# Varying a minibinder against dihydrolipoyllysine-residue acetyltransferase

The target is the dihydrolipoyllysine-residue acetyltransferase component of a bacterial pyruvate dehydrogenase complex.

Target sequence: MRRRIAEGLVRSYTTAVHYTYVEQIDVTRLVELRNQAKAAAQQQGVSLSYLPFIIKAVCHALKRFPIVNAELDEANGRIILKQRYHVGVAAATPQGLMVPVIHDADTLSLLDIAREVARLGEGAKAGSLSRDELSGSTFSVTSLGSIGGVLATPILNYPEVGILGVHAIRKVPVVTDDDQIGIGHIMNLSVSFDHRVVDGFEGASFLQEVRRFLEDPTLLLLAGI

Starting binder sequence: MSIKEILKILMKMVKKGSKPSDLDDMAFLVIVQFKPESDSSSSSSSSSSDSDDDKKIAKLLVELFFAISSNDPSPKKLEKLIRKIMKILR

Folding the sequences together gives this model.
């Protein structure tokens, strides 16, 4: 198990040209919205974490920046733009690292994504996920902040060309728009790209789109217009 | 954004035939944002009719949410429910 993971990571690191872009996201409004929404989600039998909001924002950003939802076809010198939006959610389990996949994540509502996160998480712990549920992602998200730390530079799930690292939310002093000291809720996001496919402007623009939705999550829920 | 503005957008989405997942997200946003009693600085006295309207709106919002989430949503039923809610809000 550990040997196969190491071989995959070595292949990814030595094949793709990794670079990482980092941003601090003020998620104060997201914390407020999620807290307000918890009771409504629980009435539908759903435990609503922050991850469904992040996945939904990623899907919108992937549609706006298709180069991030791609694969390099080295044999033919082509970049293949994927037409489906399958989001892998990396999970550590007693059996090792797994990447359960939310297929067609762009077609799901916020609560449906939350249901899939819970279902896949339980299946990963139980070792009951099928091969189809563990393959076919076009972009991946990984939670990197459960232990602590400021940020990490995640290794791509080859042959994907992008992976988003999600870090813990922290209360910090911030300067408000009227130059006062307030309390902010900051989430660090890091995104690694294959620089053979995604240039610096494209990668930065992708993360800024994710940031835009997470800093104003009402806009995220309105994005269907 | 006010609940009235969100409901106007939702009405347009229903008439347009928007995706069910987009309608679900909008209906969820409406429910999350609805506050039946205002603790605002506006001191307009609450009357029993204002409290009754909040209860009617809350009941209609739940009905709207379940109608959108059903296996067979009727656009006419959704439009009718949205109009009912907006009439009370005016």
């Amino acid at each position: 198990m550990r040997r196969r993971i190491a071989e995959g990571l070595v292949r990814s690191y030595t094949t793709a040209v990794h670079y990482t872009y980092v941003e601090q996201i003020d998620v104060t409004r997201l914390v407020e919205l999620r807290n307000q929404a918890k009771a409504a989600a629980q009435q539908q039998g759903v435990s609503l974490s922050y991850l469904p909001f992040i996945i939904k924002a990623v899907c919108h950003a992937l549609k706006r920046f298709p180069i991030v939802n791609a694969e390099l076809d080295e044999a033919n010198g082509r970049i293949i733009l994927k037409q489906r939006y399958h989001v892998g959610v990396a999970a550590a389990t007693p059996q090792g690292l797994m990447v359960p996949v939310i297929h067609d994540a762009d077609t799901l509502s916020l609560l449906d994504i939350a249901r899939e996160v819970a279902r896949l998480g339980e299946g990963a712990k139980a070792g009951s996920l099928s091969r189809d549920e563990l393959s076919g992602s076009t972009f991946s998200v990984t939670s990197l902040g459960s232990i602590g730390g400021v940020l990490a530079t995640p290794i791509l799930n080859y042959p994907e060309v992008g992976i988003l690292g999600v870090h813990a939310i922290r209360k910090v002093p911030v300067v408000t728009d009227d130059d006062q000291i307030g309390i902010g809720h900051i989430m660090n996001l890091s995104v690694s790209f294959d620089h053979r496919v995604v240039d610096g402007f494209e990668g930065a623009s992708f993360l800024q789109e994710v940031r835009r939705f997470l800093e104003d999550p009402t806009l995220l829920l309105l994005a269907g217009i | 954004m006010s609940i009235k503005e969100i409901l106007k957008i939702l009405m347009k989405m229903v008439k347009k035939g928007s995706k069910p997942s987009d309608l679900d997200d909008m209906a969820f946003l409406v429910i999350v944002q609805f506050k039946p009693e205002s603790d605002s600085s506006s001191s307009s006295s609450s009357s029993s009719s204002d409290s009754d309207d909040d209860k009617k709106i809350a009941k209609l919002l739940v009905e709207l949410f379940f109608a959108i989430s059903s296996n067979d949503p009727s656009p006419k039923k959704l439009e009718k429910l949205i109009r009912k809610i907006m009439k009370i809000l005016r």

All structures and binding effects here are model predictions, and none is an experimental finding.

## 1. D22A + D25E + F28M

These changes fall in the binder's second helix. D22 rests on target G224, and F28 packs against target A37, A40, L110 and L111. D25 forms a salt bridge with target K56 and a hydrogen bond to the backbone of L110.

The thing to know about this combination is that it weakens the predicted interaction. The variant has no reliable docked position. A longer acid may misplace the polar contacts, and methionine may fill space less well than a ring, but the effects cannot be separated.

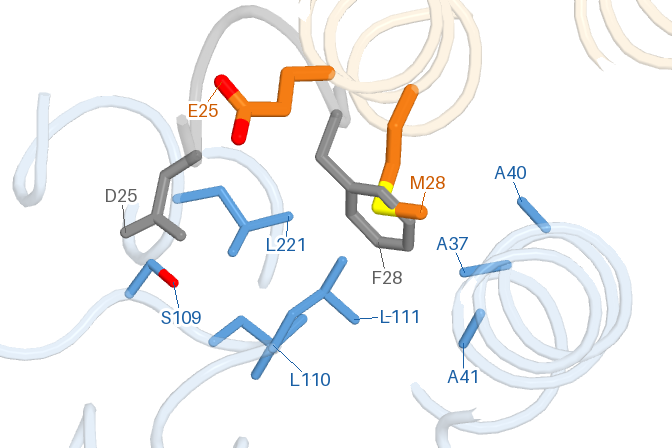
F28M and D25E near target A37, A40, L110 and L111, with old side chains gray, new ones orange and target residues blue. Each close-up shows one of several predicted models, with close polar atoms joined by dashes; a bond that most other predictions lack is treated as absent in the text.

## 2. F28R + V32R + F65Y

Binder V32 sits a turn beyond F28, and both touch target A37. F65, in the fourth helix, lies against target Q44 and L111.

Once these changes are introduced, the modelled interaction weakens and the binder's placement becomes uncertain. Burying charged arginines against a largely nonpolar surface is a plausible cause.

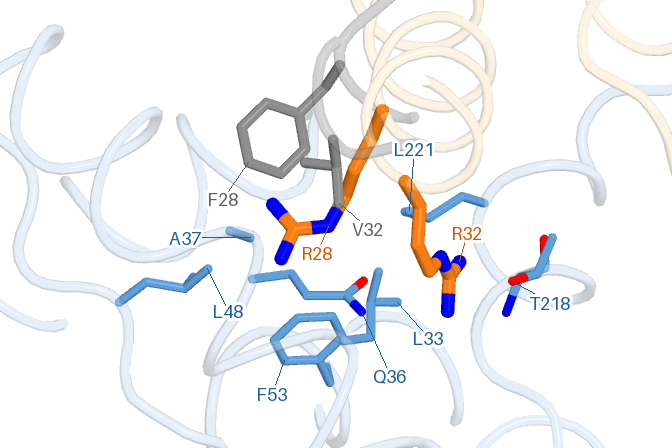
F28R and V32R laid onto the earlier design's pose, near target L33, Q36, A37 and L48.

## 3. M1F

The binder's first residue, M1, lies in a loop touching target L222.

Relative to the current lead, still the starting design, M1F is predicted to bind about the same. Phenylalanine touches the same leucine, so either hydrophobic side chain seems adequate. The change is not kept.

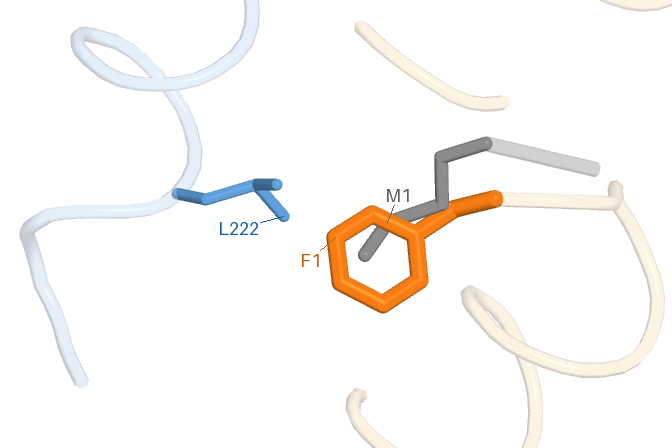
M1F beside target L222.

## 4. K19E + F28W + L29S

Binder K19 is a loop residue near the like-charged target K63. F28 covers the target's alanine and leucine patch, while neighboring L29 packs against target T218, L221 and L222.

K19E + F28W + L29S: a worse binder in the prediction. No dependable pose emerges. Any benefit from reversing the charge may be outweighed by disturbing adjacent hydrophobic contacts.

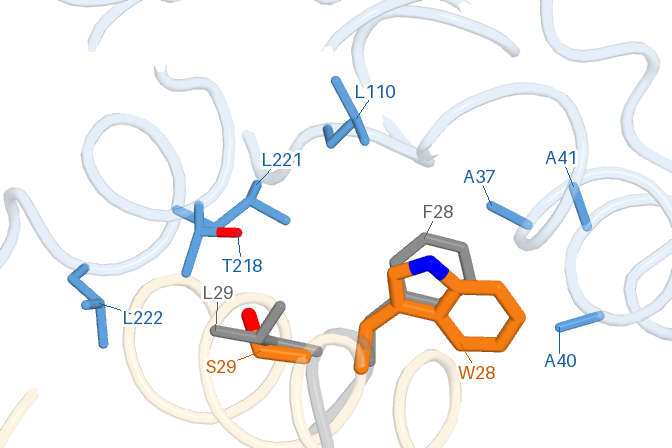
F28W and L29S laid onto the earlier design's pose, near target A37, A40, L221 and L222.

## 5. M26A

M26, in the binder's second helix, packs against target L222.

The complex bearing M26A is predicted to be far tighter, and this variant becomes the current lead. Alanine only grazes target L221 and L222, but binder I9 now reaches L222 and D25 packs against target K56. Binder D24 also loses its close approach to the like-charged target D112. The methionine may have been propping the surfaces apart, so that trimming it lets its neighbors settle.

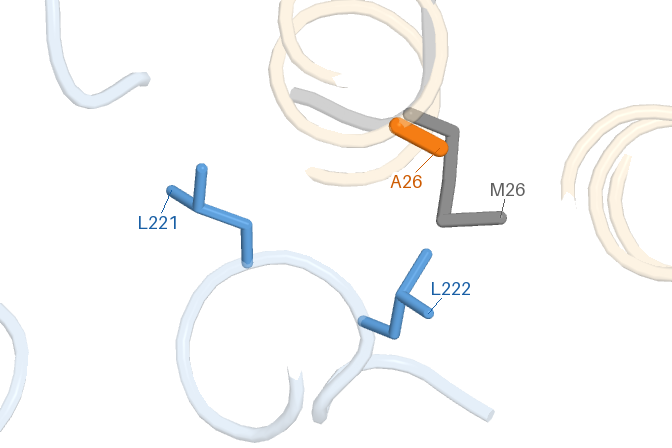
M26A beside target L221 and L222.

## 6. D22S

Binder D22 rests on G224, near the end of the target chain.

The thing to know about D22S is that it leaves the predicted interaction essentially alone. Serine keeps that contact and adds a hydrogen bond to the backbone of target I225, while binder F65 loses contact with target Q44. A bond to a possibly mobile chain end may be worth little. The current lead stays.

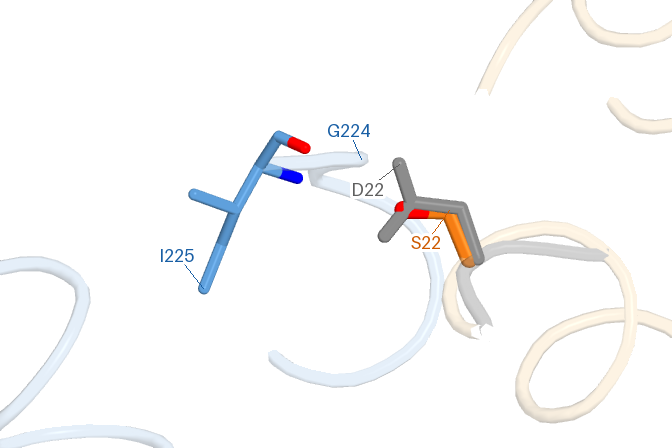
D22S beside target G224 and I225.

## 7. D22H

The same binder aspartate, next to target G224, is exchanged for histidine.

Once D22H is introduced, the modelled interaction persists largely unaltered. The ring touches target G224 and I225 to no evident advantage, suggesting that this position tolerates varied sizes and charges. D22 is retained.

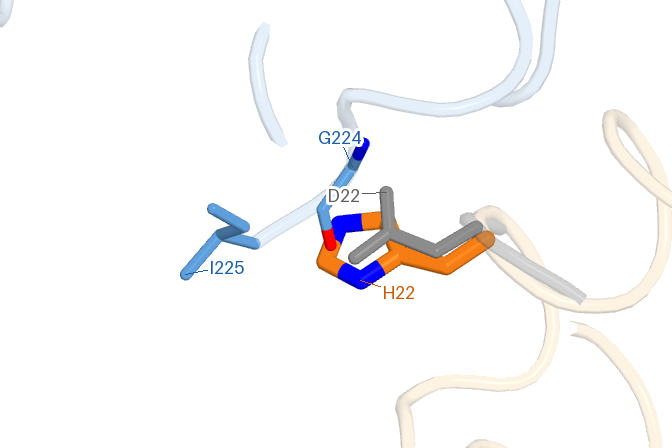
D22H beside target G224 and I225.

## 8. I9E + F28V

I9, in the binder's first helix, packs against target L222 and I225. In the current lead, F28 spans target A37, A40, A41, L48, L110 and L111.

Relative to that lead, this variant is predicted to bind far worse. Glutamate merely brushes I225, and valine retains only L111. Both hydrophobic patches lose cover, which likely explains the drop, though each change's share is unknown.

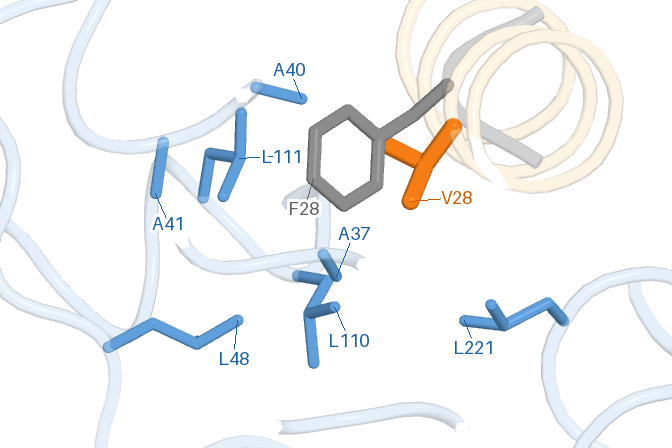
F28V among target A37, A40, A41, L48, L110 and L111.

## 9. E37A

Binder E37 lies in a loop with no lasting target contact.

E37A: no appreciable change in predicted binding. Alanine also stays clear of the target, so there seems little to gain or lose. The change is dropped.

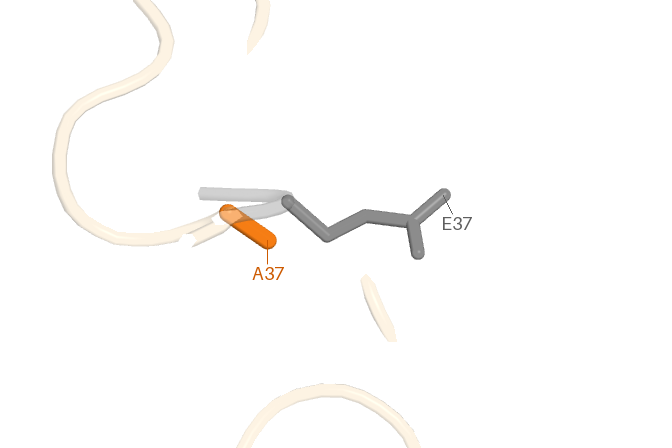
E37A, with no target residue close enough to be drawn.

## 10. F28V + F66V

Binder F28 fills the patch between target A37 and L111, whereas F66, in the fourth helix, only skims target Q44.

The complex bearing these changes is likely looser than with the current lead. V28 again reaches only target L111, and V66 makes no steady contact. Binder D24 gains a hydrogen bond to target S109, I31 meets target A40, and K19 moves away from target K63, but these shifts apparently cannot compensate. Both F28V variants fare worse, which implicates the missing ring without isolating it.

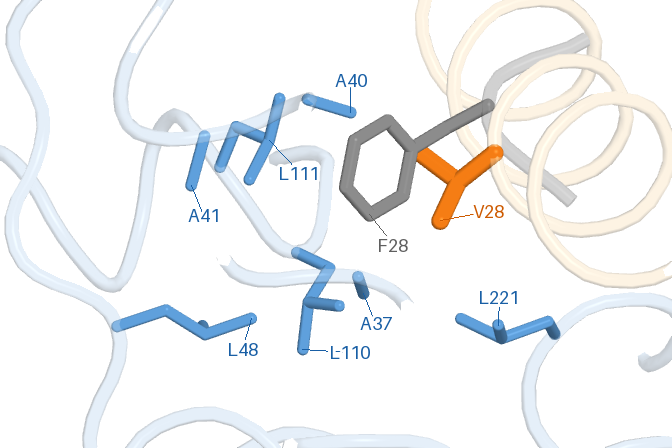
F28V with target A37, A40, L110 and L111 nearby.

## 11. F28W

Here binder F28, whose contacts include target A37, A40, L48 and L111, is changed alone to a larger aromatic residue.

The thing to know about F28W is that it weakens the predicted interaction. Tryptophan keeps most of the contacts but misses target L48. Binder F65 loses target Q44, while K16 gains a hydrogen bond to the backbone of target G224. The site appears to select for shape as well as hydrophobicity, with the bulkier ring seating less well.

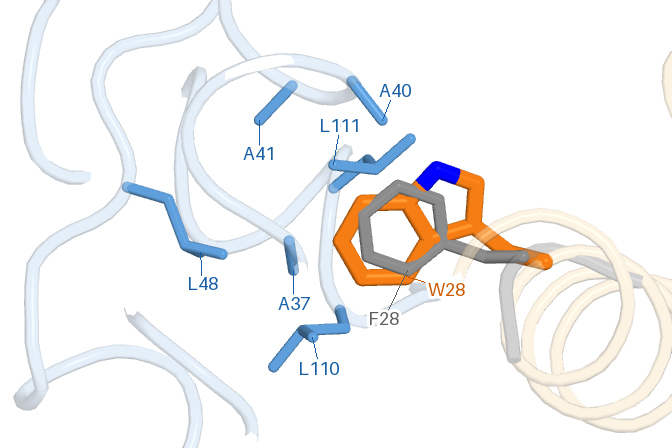
F28W among target A37, A40, A41, L48, L110 and L111.

## 12. D24Q + F65Y

D24, in the binder's second helix, touches target S109, and binder F65 lies against target Q44 and L111.

Once this pair is introduced, the modelled interaction strengthens, giving a new current lead. The contact partners are unchanged and do not explain the gain. Removing a negative charge in the vicinity of target D112 may help, as may placing a hydroxyl near the polar Q44. The result also suggests that the arginines, more than F65Y, burdened variant 2.

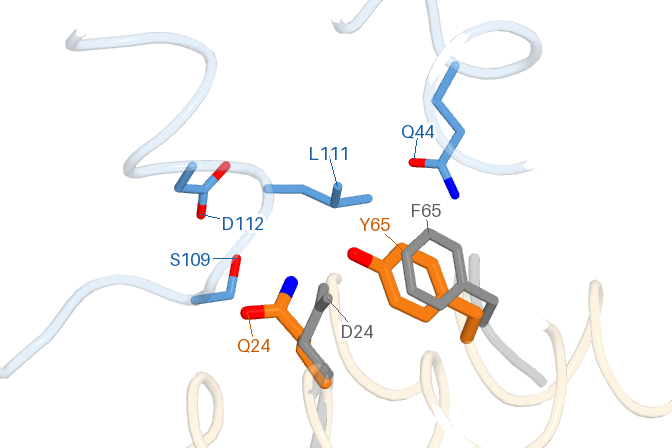
F65Y and D24Q near target Q44, S109, L111 and D112.

## 13. S18Q + Q24L + Q33K

Binder S18 is a loop residue without steady target contact. Q24 rests on target S109, and Q33, in the second helix, just reaches target T218.

Relative to the current lead, this variant is predicted to bind better, and it takes over with all three changes. Q18 lightly touches target A223 and I225, while L24 and K33 keep their predecessors' partners. Binder M13 now packs against target L222, and D22 shifts from target G224 to A223. A snugger fit around the target's tail may be responsible, but no single change can be credited.

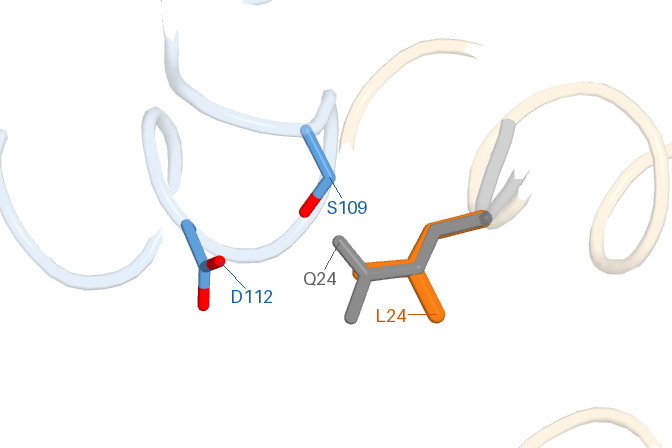
Q24L near target S109 and D112.

## 14. L24R + F28H

Binder L24 lies on target S109, a turn away from F28 and its contacts with target A37, A40, L110 and L111.

L24R + F28H: a far worse binder by prediction. The model cannot place it with confidence. Histidine is probably too polar for the patch that phenylalanine occupies, although the arginine may also contribute.

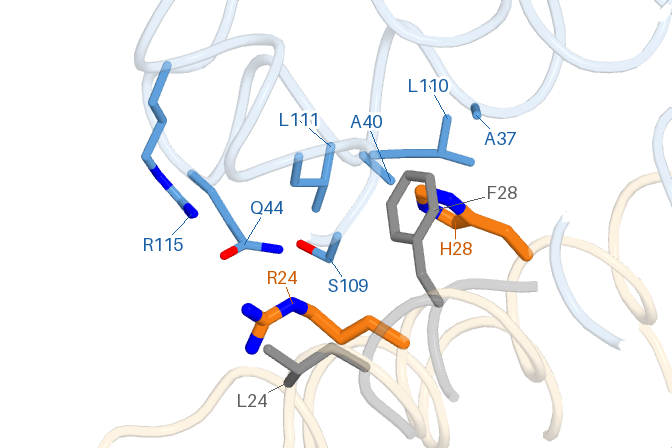
F28H and L24R near target A37, A40, S109, L110, L111 and R115.

## 15. V62N

V62, in the binder's fourth helix, has no persistent target contact.

The complex bearing V62N is likely no different in strength from the current lead's. Asparagine does not engage the target either, and the change is not kept.

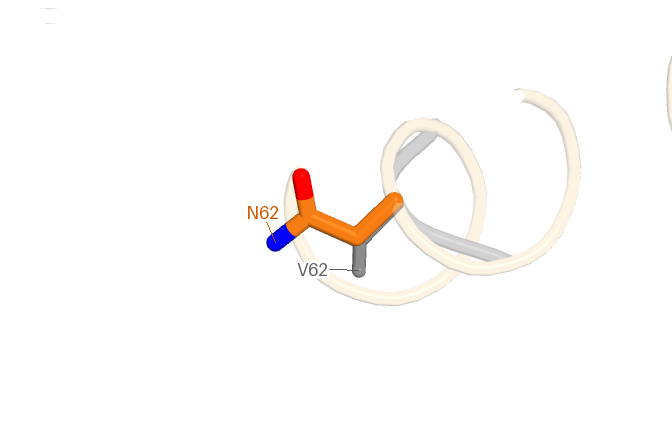
V62N, with no target residue near enough to show.

## 16. S2N + V62N

V62N is now paired with a change at binder S2, a loop residue that likewise makes no steady target contact.

The thing to know about this pair is that it leaves predicted binding about where it was. Both asparagines remain off the interface, which probably explains the indifference. The current lead stays.

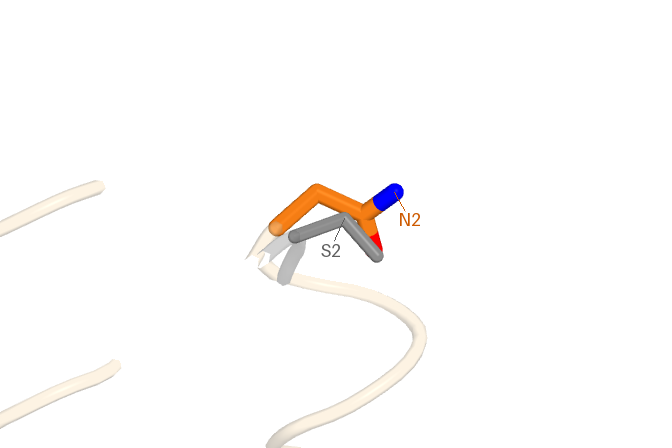
S2N, with no target residue within drawing range.

## The resulting design

The best design is variant 13, which differs from the start by S18Q + D24L + M26A + Q33K + F65Y. Its interface is modelled with confidence, and it is predicted to bind far better than the starting design.

Final binder sequence: MSIKEILKILMKMVKKGQKPSDLLDAAFLVIVKFKPESDSSSSSSSSSSDSDDDKKIAKLLVELYFAISSNDPSPKKLEKLIRKIMKILR

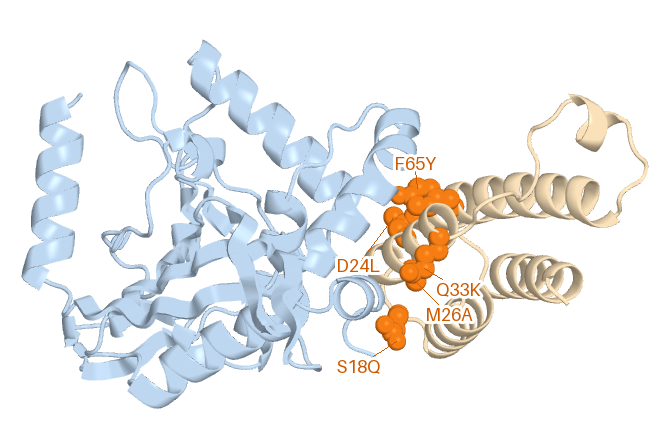
The whole final complex, with the target pale blue, the binder pale orange and side chains that differ from the start as orange spheres.

## What the target wants

The predictions favor an interface built on the binder's second helix, with phenylalanine at position 28 against target A37, A40, L110 and L111. Every variant replacing it fares worse, although only tryptophan is tested alone.

Around target L221, L222 and I225, they favor hydrophobic binder residues, namely I9, M13 and L29, together with a small side chain at position 26. M26A gives the clearest single gain. The best design also keeps V32 against target A37, and D25 bonded to target K56 and the L110 backbone.

At the margins, an uncharged residue at binder position 24 and tyrosine at 65 accompany improvement, though neither is tested alone. The changes tried at positions 1, 2, 22, 37 and 62 make little difference on their own or in the S2N + V62N pair.

The predictions argue against restoring methionine at binder position 26, resizing the ring at 28, or placing charged or polar side chains on the hydrophobic contacts at 9, 28, 29 and 32.